Designing a minibinder for a Blautia fibronectin type-III domain-containing protein

Target sequence: MEKSPAKNQASISWKPVKSITAYQIQYSTSSNFKGAKTITAKGSSKSAILKKLTRGKKYYIRIRTYKTVSKKNYYSVWSRTSSVKIK

Starting binder, 71 residues: MDLEDGTGSITFNLKSLGQQKFYKLLDKLEALAKSGASPAERKAVEEEIEAAYREAQAALDATDEQEEEEE

The two are predicted to dock like this:
């Protein structure tokens, strides 16, 4: 198992939240997340790797949970935004 | 400020103080849906969920302001 992500990647983690459907992760070079890429992690997950990031750019990253009830998704607030400059 | 980089991973806090009520209310809504509760009962809980969402957002905003105060 790799101890750190490869170049052009960022590794993120969180303490799992019980009884939720999934996590939604957004990342973007824009701090307002306009045009952000979104990936989804299953509710049992505790980490994800963001791949194919551009070296030299700063990425803003945030994550939230959602739970599906009766065909409707209920989203949590977004986490505090974190950033990383890809080396 | 969370970890910026260079420590192997960025860790996010998804169960801050203000979010526990939100998650409990989601569990309540799910139980009501499974029991066939009326639309009015579900709407009342949905309104509570919206209020809990705003409380969680306010708690996050307050923490951000405290961190910036140390400049």
């Amino acid at each position: 198992m790799e101890k750190s992500p490869a170049k052009n990647q960022a590794s993120i983690s969180w303490k799992p939240v019980k009884s939720i459907t999934a996590y939604q992760i957004q990342y973007s070079t824009s701090s307002n997340f306009k045009g952000a890429k979104t990936i989804t992690a299953k509710g049992s997950s505790k980490s994800a790797i963001l791949k194919k990031l551009t070296r030299g750019k700063k990425y803003y990253i945030r994550i939230r949970t959602y739970k599906t009830v009766s065909k409707k998704n209920y989203y949590s607030v977004w986490s505090r935004t974190s950033s990383v400059k890809i080396k | 400020m969370d970890l910026e980089d260079g420590t192997g991973s960025i860790t996010f806090n998804l169960k801050s103080l203000g979010q526990q009520k939100f998650y409990k209310l989601l569990d309540k809504l799910e139980a009501l849906a499974k029991s066939g509760a009326s639309p009015a009962e579900r709407k009342a809980v949905e309104e509570e969920i919206e209020a809990a969402y705003r409380e969680a957002q306010a708690a996050l905003d307050a923490t951000d302001e405290q961190e910036e105060e140390e400049e």

The target is a fibronectin type-III domain-containing protein from Blautia, possibly just one domain of it. The binder's strand pairs with target Ser11 and Ser13, near the hydrophobic Ile12, Ile61, Ile63 and Val84. Its two helices cover target Lys67, Tyr74 to Val77, and Arg80. All structures and binding outcomes here are computed, not measured. Every substitution is in the binder.

Round 1. Binder Ile10 pairs with the target strand and rests on target Ser82 and Val84, while Thr11 hydrogen-bonds to target Ser13. Is p.Ile10Gly + p.Thr11Phe a stronger binder than the starting design? Prediction: No, equivalent. Gly10 keeps little contact, but Phe11 lies against target Ser13, Trp14 and Lys15, which may offset the loss.

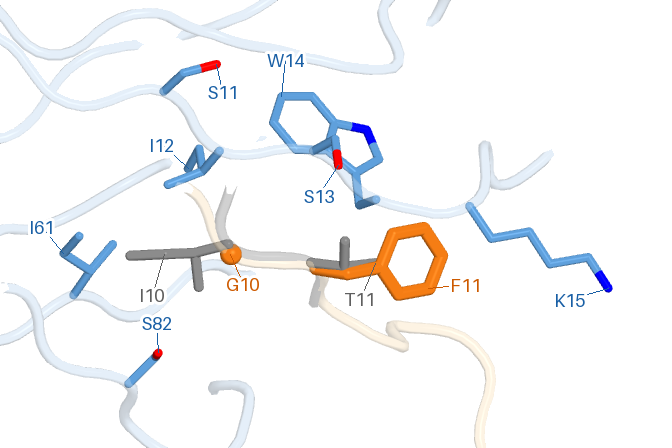
p.Ile10Gly + p.Thr11Phe near target Ser11 to Lys15, with old side chains gray, new ones orange and target residues blue. These views use one predicted model apiece and draw its polar contacts as dashes; the discussion ignores those that don't recur across predictions.

Round 2. Binder Thr11 bonds to target Ser13, and Tyr53, in the second helix, covers target Tyr75 to Val77. Compared with the running best, does p.Thr11Phe + p.Tyr53His improve binding? Prediction: No, binding is on a par. Phe11 again meets target Ser13 to Lys15. His53 retains target Ser76 and Val77, so a smaller ring may suffice.

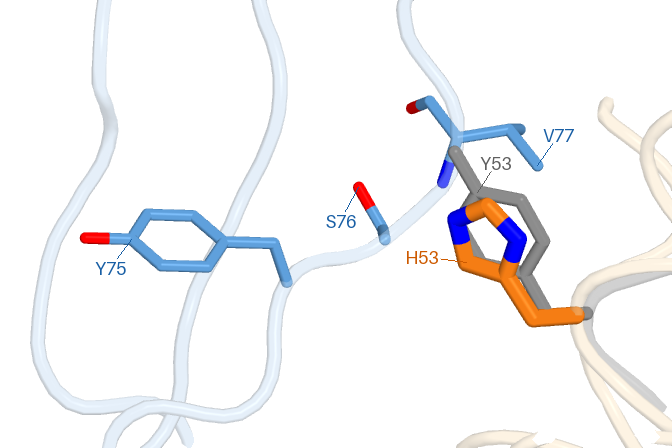
p.Tyr53His beside target Tyr75, Ser76 and Val77.

Round 3. In the binder's opening loop, Gly6 has no steady partner and Ser9 touches target Ser11. How does p.Gly6Asn + p.Ser9Pro affect the thermodynamic favourability of binding? Prediction: It goes up, and this becomes the running best. Asn6 hydrogen-bonds to the target backbone at Ala6 and Gln9, while Pro9 keeps the Ser11 contact. Binder Glu4 and Asp5 now reach target Lys85 and Lys87. The amide may anchor a loop that proline stiffens, though their effects are not separated.

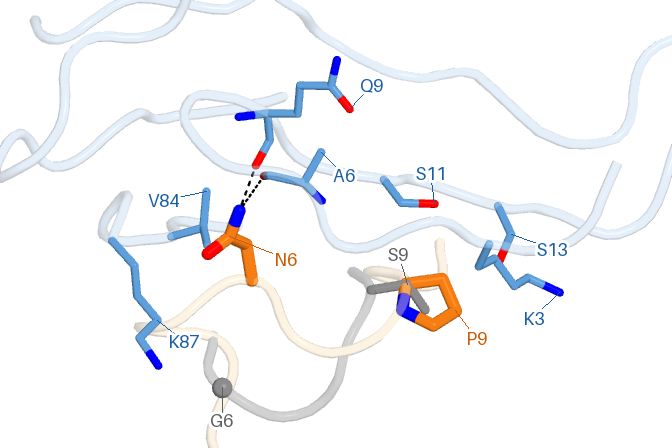
p.Gly6Asn + p.Ser9Pro near target Ala6, Gln9 and Ser11, with the old binder laid onto the new pose.

Round 4. Binder loop residue Leu3 grazes target Ser83, while Phe12, in the strand, nestles against target Ile12, Ile61, Ile63 and Ser82. Is p.Leu3Phe + p.Phe12Asp a stronger binder than the running best? Prediction: No, weaker. Phe3 reaches target Val84, but Asp12 leaves the isoleucines for target Arg80 and loses the backbone bond to Ser13. A carboxylate probably suits that hydrophobic patch poorly.

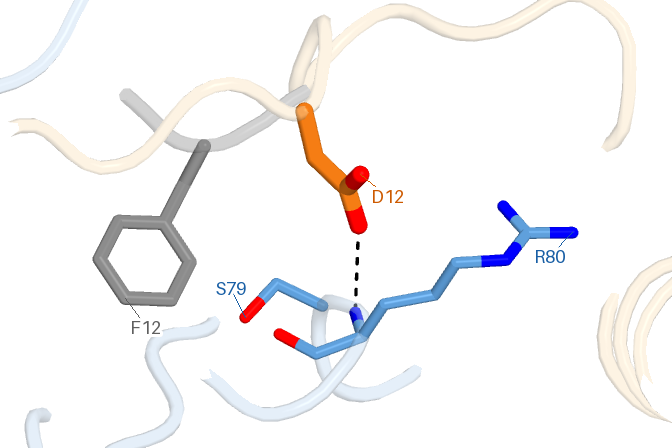
p.Phe12Asp near target Ser79 and Arg80, with the old binder laid onto the new pose.

Round 5. Binder Glu4 shares a backbone hydrogen bond with target Lys85, and Ile10 rests on target Ile12 and Val84. Does p.Glu4Lys + p.Ile10Arg improve on the running best? Prediction: No, binding declines. Arg10 keeps the strand pairing without the hydrophobic contacts, and Lys4 only brushes target Lys87. Lost packing and added positive charge near target lysines could both contribute.

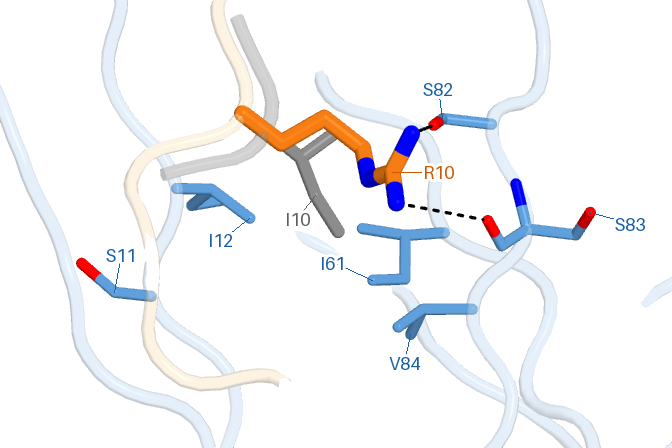
p.Ile10Arg among target Ser11, Ile12 and Val84.

Round 6. Binder Asp5 touches target Lys87. Binder Tyr23, in the first helix, contacts target Val17 and Ile20 and hydrogen-bonds to Thr65. What does p.Asp5Tyr + p.Tyr23Gln do to the favourability of binding? Prediction: It goes down. Tyr5 finds no lasting partner, and Gln23 trades the ring's contacts for a hydrogen bond to the target's Ser19 backbone. That bond probably cannot replace the lost packing.

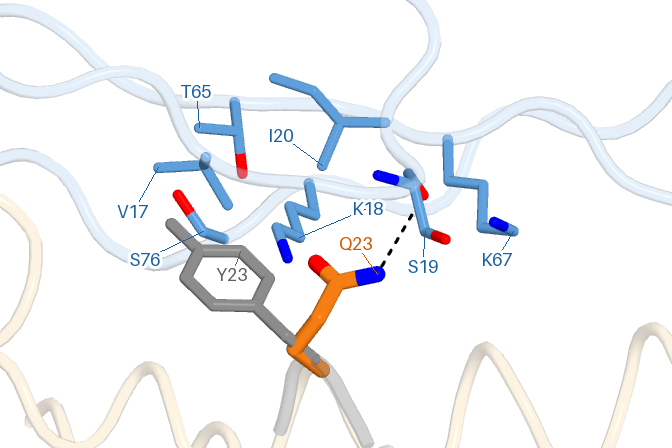
p.Tyr23Gln near target Val17, Ser19, Ile20 and Thr65.

Round 7. Binder Leu3 skims target Ser83, and Tyr53 sits on target Ser76 and Val77. Is p.Leu3Phe + p.Tyr53His a stronger binder than the running best? Prediction: No, equivalent. Phe3 meets target Ser82 and Val84 and makes backbone bonds with Ser83 and Lys85. His53 adds a bond to the target's Tyr75 backbone. Binder Glu4 and Pro9 lose their contacts, so gains and losses may cancel.

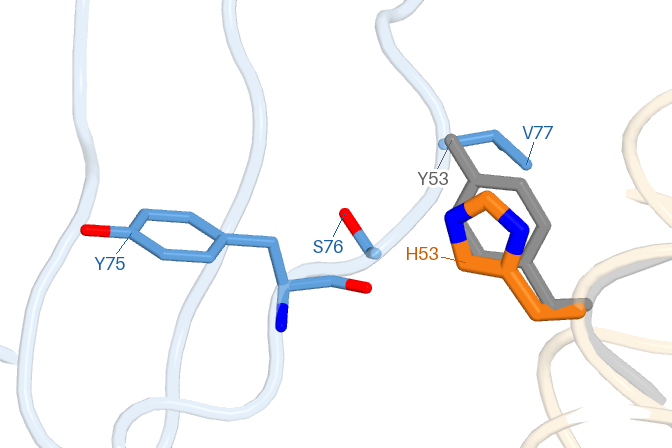
p.Tyr53His against target Tyr75 to Val77.

Round 8. On the binder's helices, Gln19 touches target Val77 and Glu46 hydrogen-bonds to target Tyr74. Does p.Gln19Glu + p.Glu46Tyr improve binding over the running best? Prediction: No, binding declines sharply. Glu19 has no stable contact, Tyr46 leans on target Tyr74 without the hydrogen bond, and binder Lys15 releases target Pro16 and Val17. A new charge near valine and the lost bonds may both be costly.

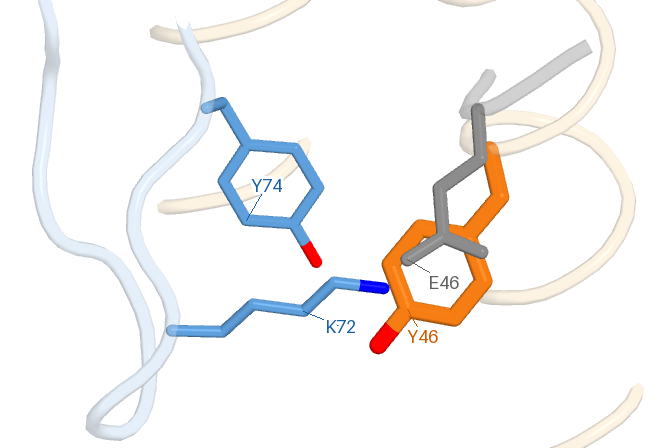
p.Glu46Tyr beside target Lys72 and Tyr74.

Round 9. Binder Asn6 bonds to the target backbone at Ala6 and Gln9, and Tyr53 covers target Ser76 and Val77. How is the favourability of binding affected by p.Asn6Ser + p.Tyr53Ser? Prediction: It goes down. Ser6 disengages, Ser53 hardly reaches the target, and binder Leu60 loses target Val77. Serine may be too short at either position or both.

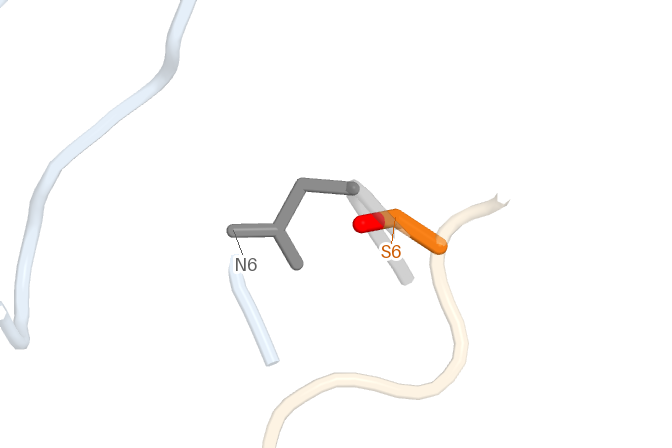
p.Asn6Ser, with the old binder laid onto the new pose and no target residue close enough to draw.

Round 10. Binder Ile10 contacts target Ile12 and Val84, while Tyr53 lies over target Ser76 and Val77. Is p.Ile10Val + p.Tyr53Glu a stronger binder than the running best? Prediction: No, weaker. Val10 holds the strand pairing and target Val84 but loses Ile12, and Glu53 makes only glancing contact. Reduced nonpolar coverage at the two sites is a plausible cause.

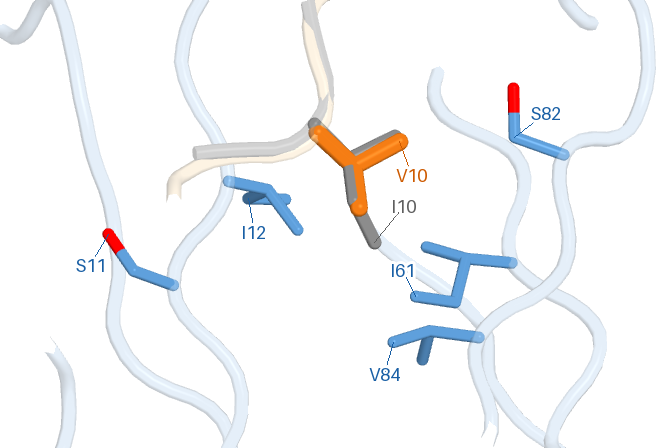
p.Ile10Val near target Ile12, Ile61 and Val84.

Round 11. Binder Ile10 fits against target Ile12 and Val84, and Glu46 bonds to target Tyr74. Does p.Ile10Trp + p.Glu46Val bind better than the running best? Prediction: No, binding declines. Trp10 adds contact with target Ala10 but loses its backbone bond to Ser11, and Val46 touches target Tyr74 without a hydrogen bond. The bulky indole may disturb the strand, and the missing polar bond may matter too.

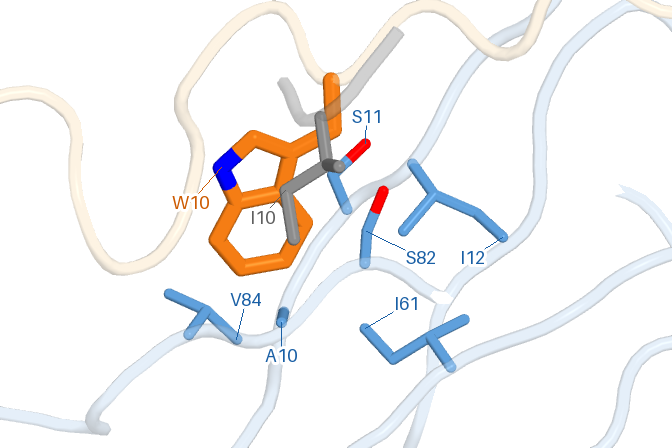
p.Ile10Trp among target Ala10, Ser11, Ile12 and Val84.

Round 12. Binder Thr11 only grazes target Ser13, whereas Phe12 pairs with it and covers the three target isoleucines. How does p.Thr11Asn + p.Phe12Thr change the favourability of binding? Prediction: It goes down. Asn11 skims target Arg80 and Ser82, and Thr12 retains only target Ile63. With no charge added, this suggests that losing the large ring is itself harmful.

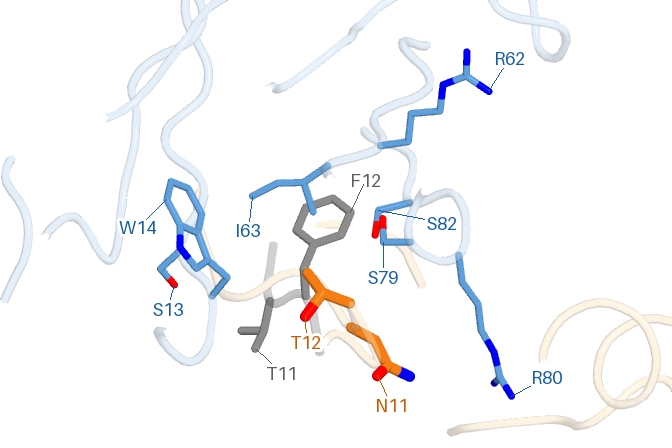
p.Thr11Asn + p.Phe12Thr near target Ser13, Ile63, Arg80 and Ser82.

Round 13. Binder Ile10 and Phe12 pair with the target strand and cover the isoleucine patch and Val84. Is p.Ile10Gly + p.Phe12Asp a stronger binder than the running best? Prediction: No, weaker. Gly10 scarcely reaches target Ser82, Asp12 has no steady partner, and the binder shifts position. Removing both hydrophobic side chains probably leaves the strand unanchored.

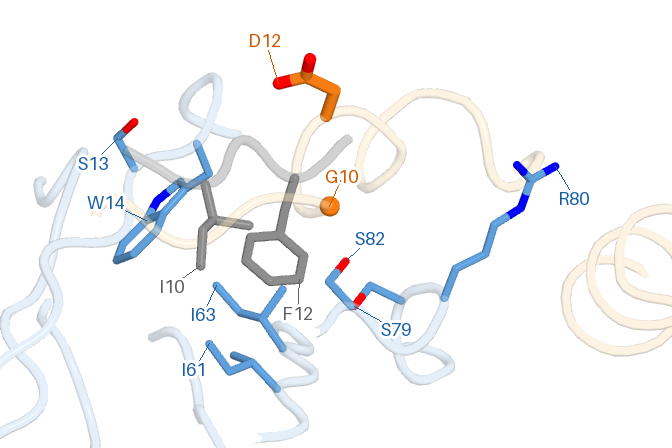
p.Ile10Gly + p.Phe12Asp near target Ile61, Ile63 and Ser82.

Round 14. Binder Glu4 bonds to the backbone of target Lys85, and Phe12 occupies the target's isoleucine patch. Does p.Glu4Tyr + p.Phe12Asp improve on the running best? Prediction: No, binding declines. Tyr4 lies against target Lys7 and Lys87, Asp12 moves to target Lys15, and binder Ile10 loses target Ser11 and Val84. The new loop contacts apparently cannot make up for a loosened strand.

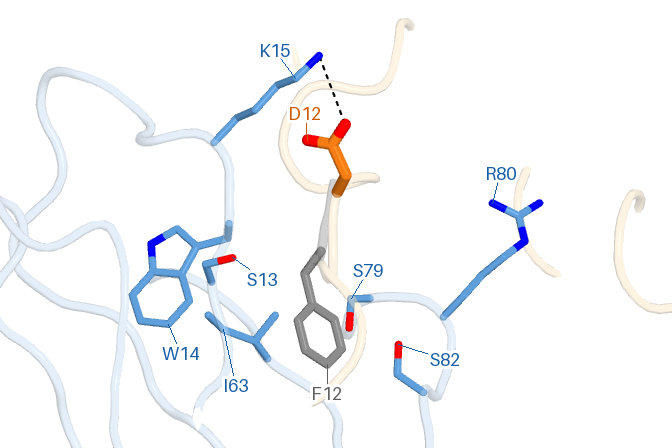
p.Phe12Asp near target Ser13, Lys15 and Ile63.

Round 15. Binder Pro9 touches target Ser11, and Ile10 rests on target Ile12 and Val84. What happens to the favourability of binding with p.Pro9Ser + p.Ile10Ser? Prediction: It goes down. Ser9 makes little contact, while Ser10 keeps the pairing but exchanges its packing for a hydrogen bond to target Ser82. Binder residues 4 to 6 also lose contacts, perhaps because the loop is more flexible.

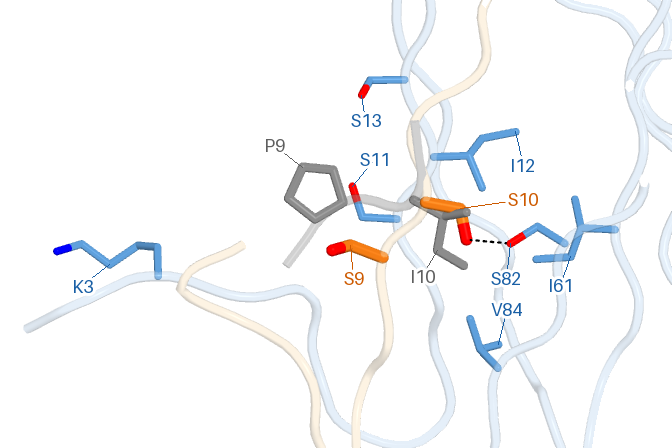
p.Pro9Ser + p.Ile10Ser near target Ser11, Ile12, Ser82 and Val84.

Round 16. Binder Asp5 touches target Lys87, and Asn6 bonds to the target backbone at Ala6 and Gln9. Is p.Asp5Glu + p.Asn6Ile a stronger binder than the running best? Prediction: No, equivalent. Glu5 makes only faint contacts, but Ile6 settles against target Ala6, Gln9 and Ile49, and binder Thr7 pairs with target Ser11. These gains may stand in for the amide's bonds.

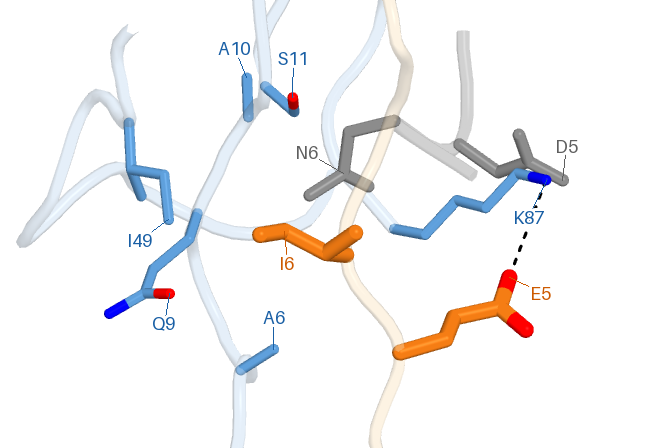
p.Asp5Glu + p.Asn6Ile near target Ala6, Gln9, Ile49 and Lys87, with the old binder laid onto the new pose.

Round 17. Binder Leu3 brushes target Ser83, and Thr63, in the second helix, has no steady contact. Does p.Leu3Phe + p.Thr63Leu bind better than the running best? Prediction: Yes, binding improves, and both substitutions are carried forward. Phe3 lies on target Ser82 and Val84 and pairs with Ser83 and Lys85, while Leu63 rests against target Arg80. Binder Met1, Asp2 and Asn6 add bonds to target Ser83 or Lys85. Phe3 makes the same contacts without a gain in round 7, so the benefit may depend on Leu63 or on the combination.

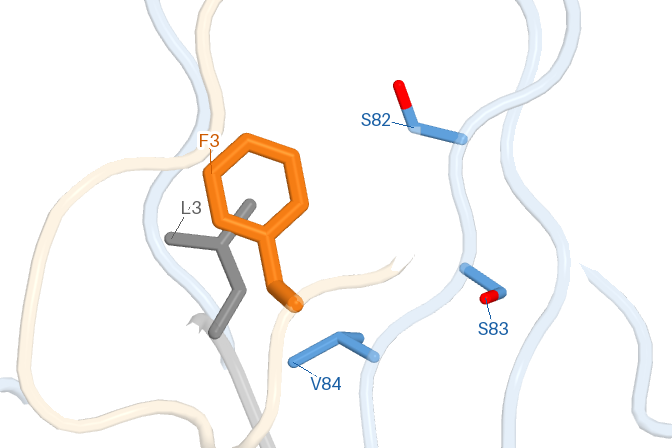
p.Leu3Phe against target Ser82, Ser83 and Val84.

Round 18. Binder loop residue Lys15 touches target Lys15 and Val17 and bonds to the Pro16 backbone. Binder Glu30, in the first helix, forms a salt bridge with target Lys67. How does p.Lys15Glu + p.Glu30Asp affect the favourability of binding? Prediction: It is essentially unaffected, and the running best stays. Glu15 keeps only target Val17, and Asp30 touches target Lys67 and Val69 without the bridge. Binder Tyr23 regains a bond to target Thr65 lost in round 17, which may compensate.

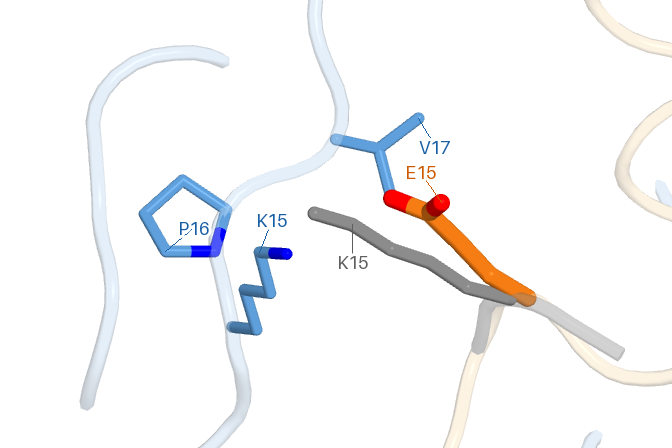
p.Lys15Glu beside target Lys15, Pro16 and Val17.

The overall best design carries p.Leu3Phe + p.Gly6Asn + p.Ser9Pro + p.Thr63Leu. It is predicted to bind far better than the start, with a confidently modelled interface.

Final sequence: MDFEDNTGPITFNLKSLGQQKFYKLLDKLEALAKSGASPAERKAVEEEIEAAYREAQAALDALDEQEEEEE

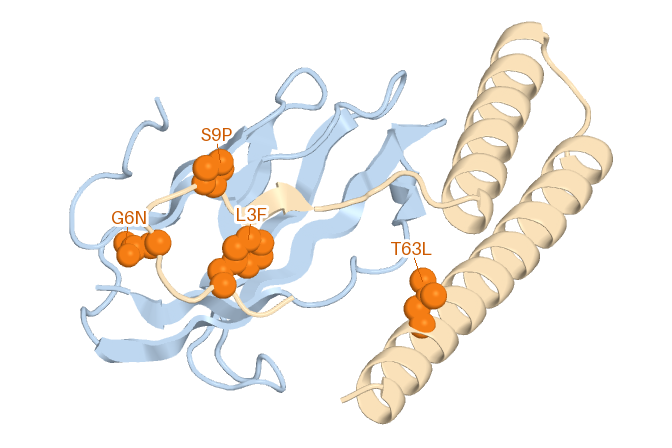
The whole final complex, with the target pale blue, the binder pale orange and side chains that differ from the start as orange spheres.

What does this target want from a binder? The predictions favour a strand paired with target Ser11 and Ser13, with binder Phe12 on the isoleucine patch and Ile10 beside it. Every variant with a small polar or acidic residue at position 12 fares worse. So do those replacing Ile10, except for glycine paired with Phe11 in the starting design. In the binder's opening loop, the favoured set is an aromatic Phe3 on target Val84, Asn6 bonding to target backbone, and Pro9, although isoleucine at position 6 is tolerated alongside Glu5.

On the binder's helices, the predictions favour Tyr23 against target Val17 and Ile20, a ring at position 53 and neutral Gln19 by target Val77, Glu46 bonding to target Tyr74, and Leu63 against target Arg80. They disfavour variants that strip these rings or replace Glu46, above all p.Gln19Glu + p.Glu46Tyr. Because the substitutions come in pairs, each single-position preference remains an inference.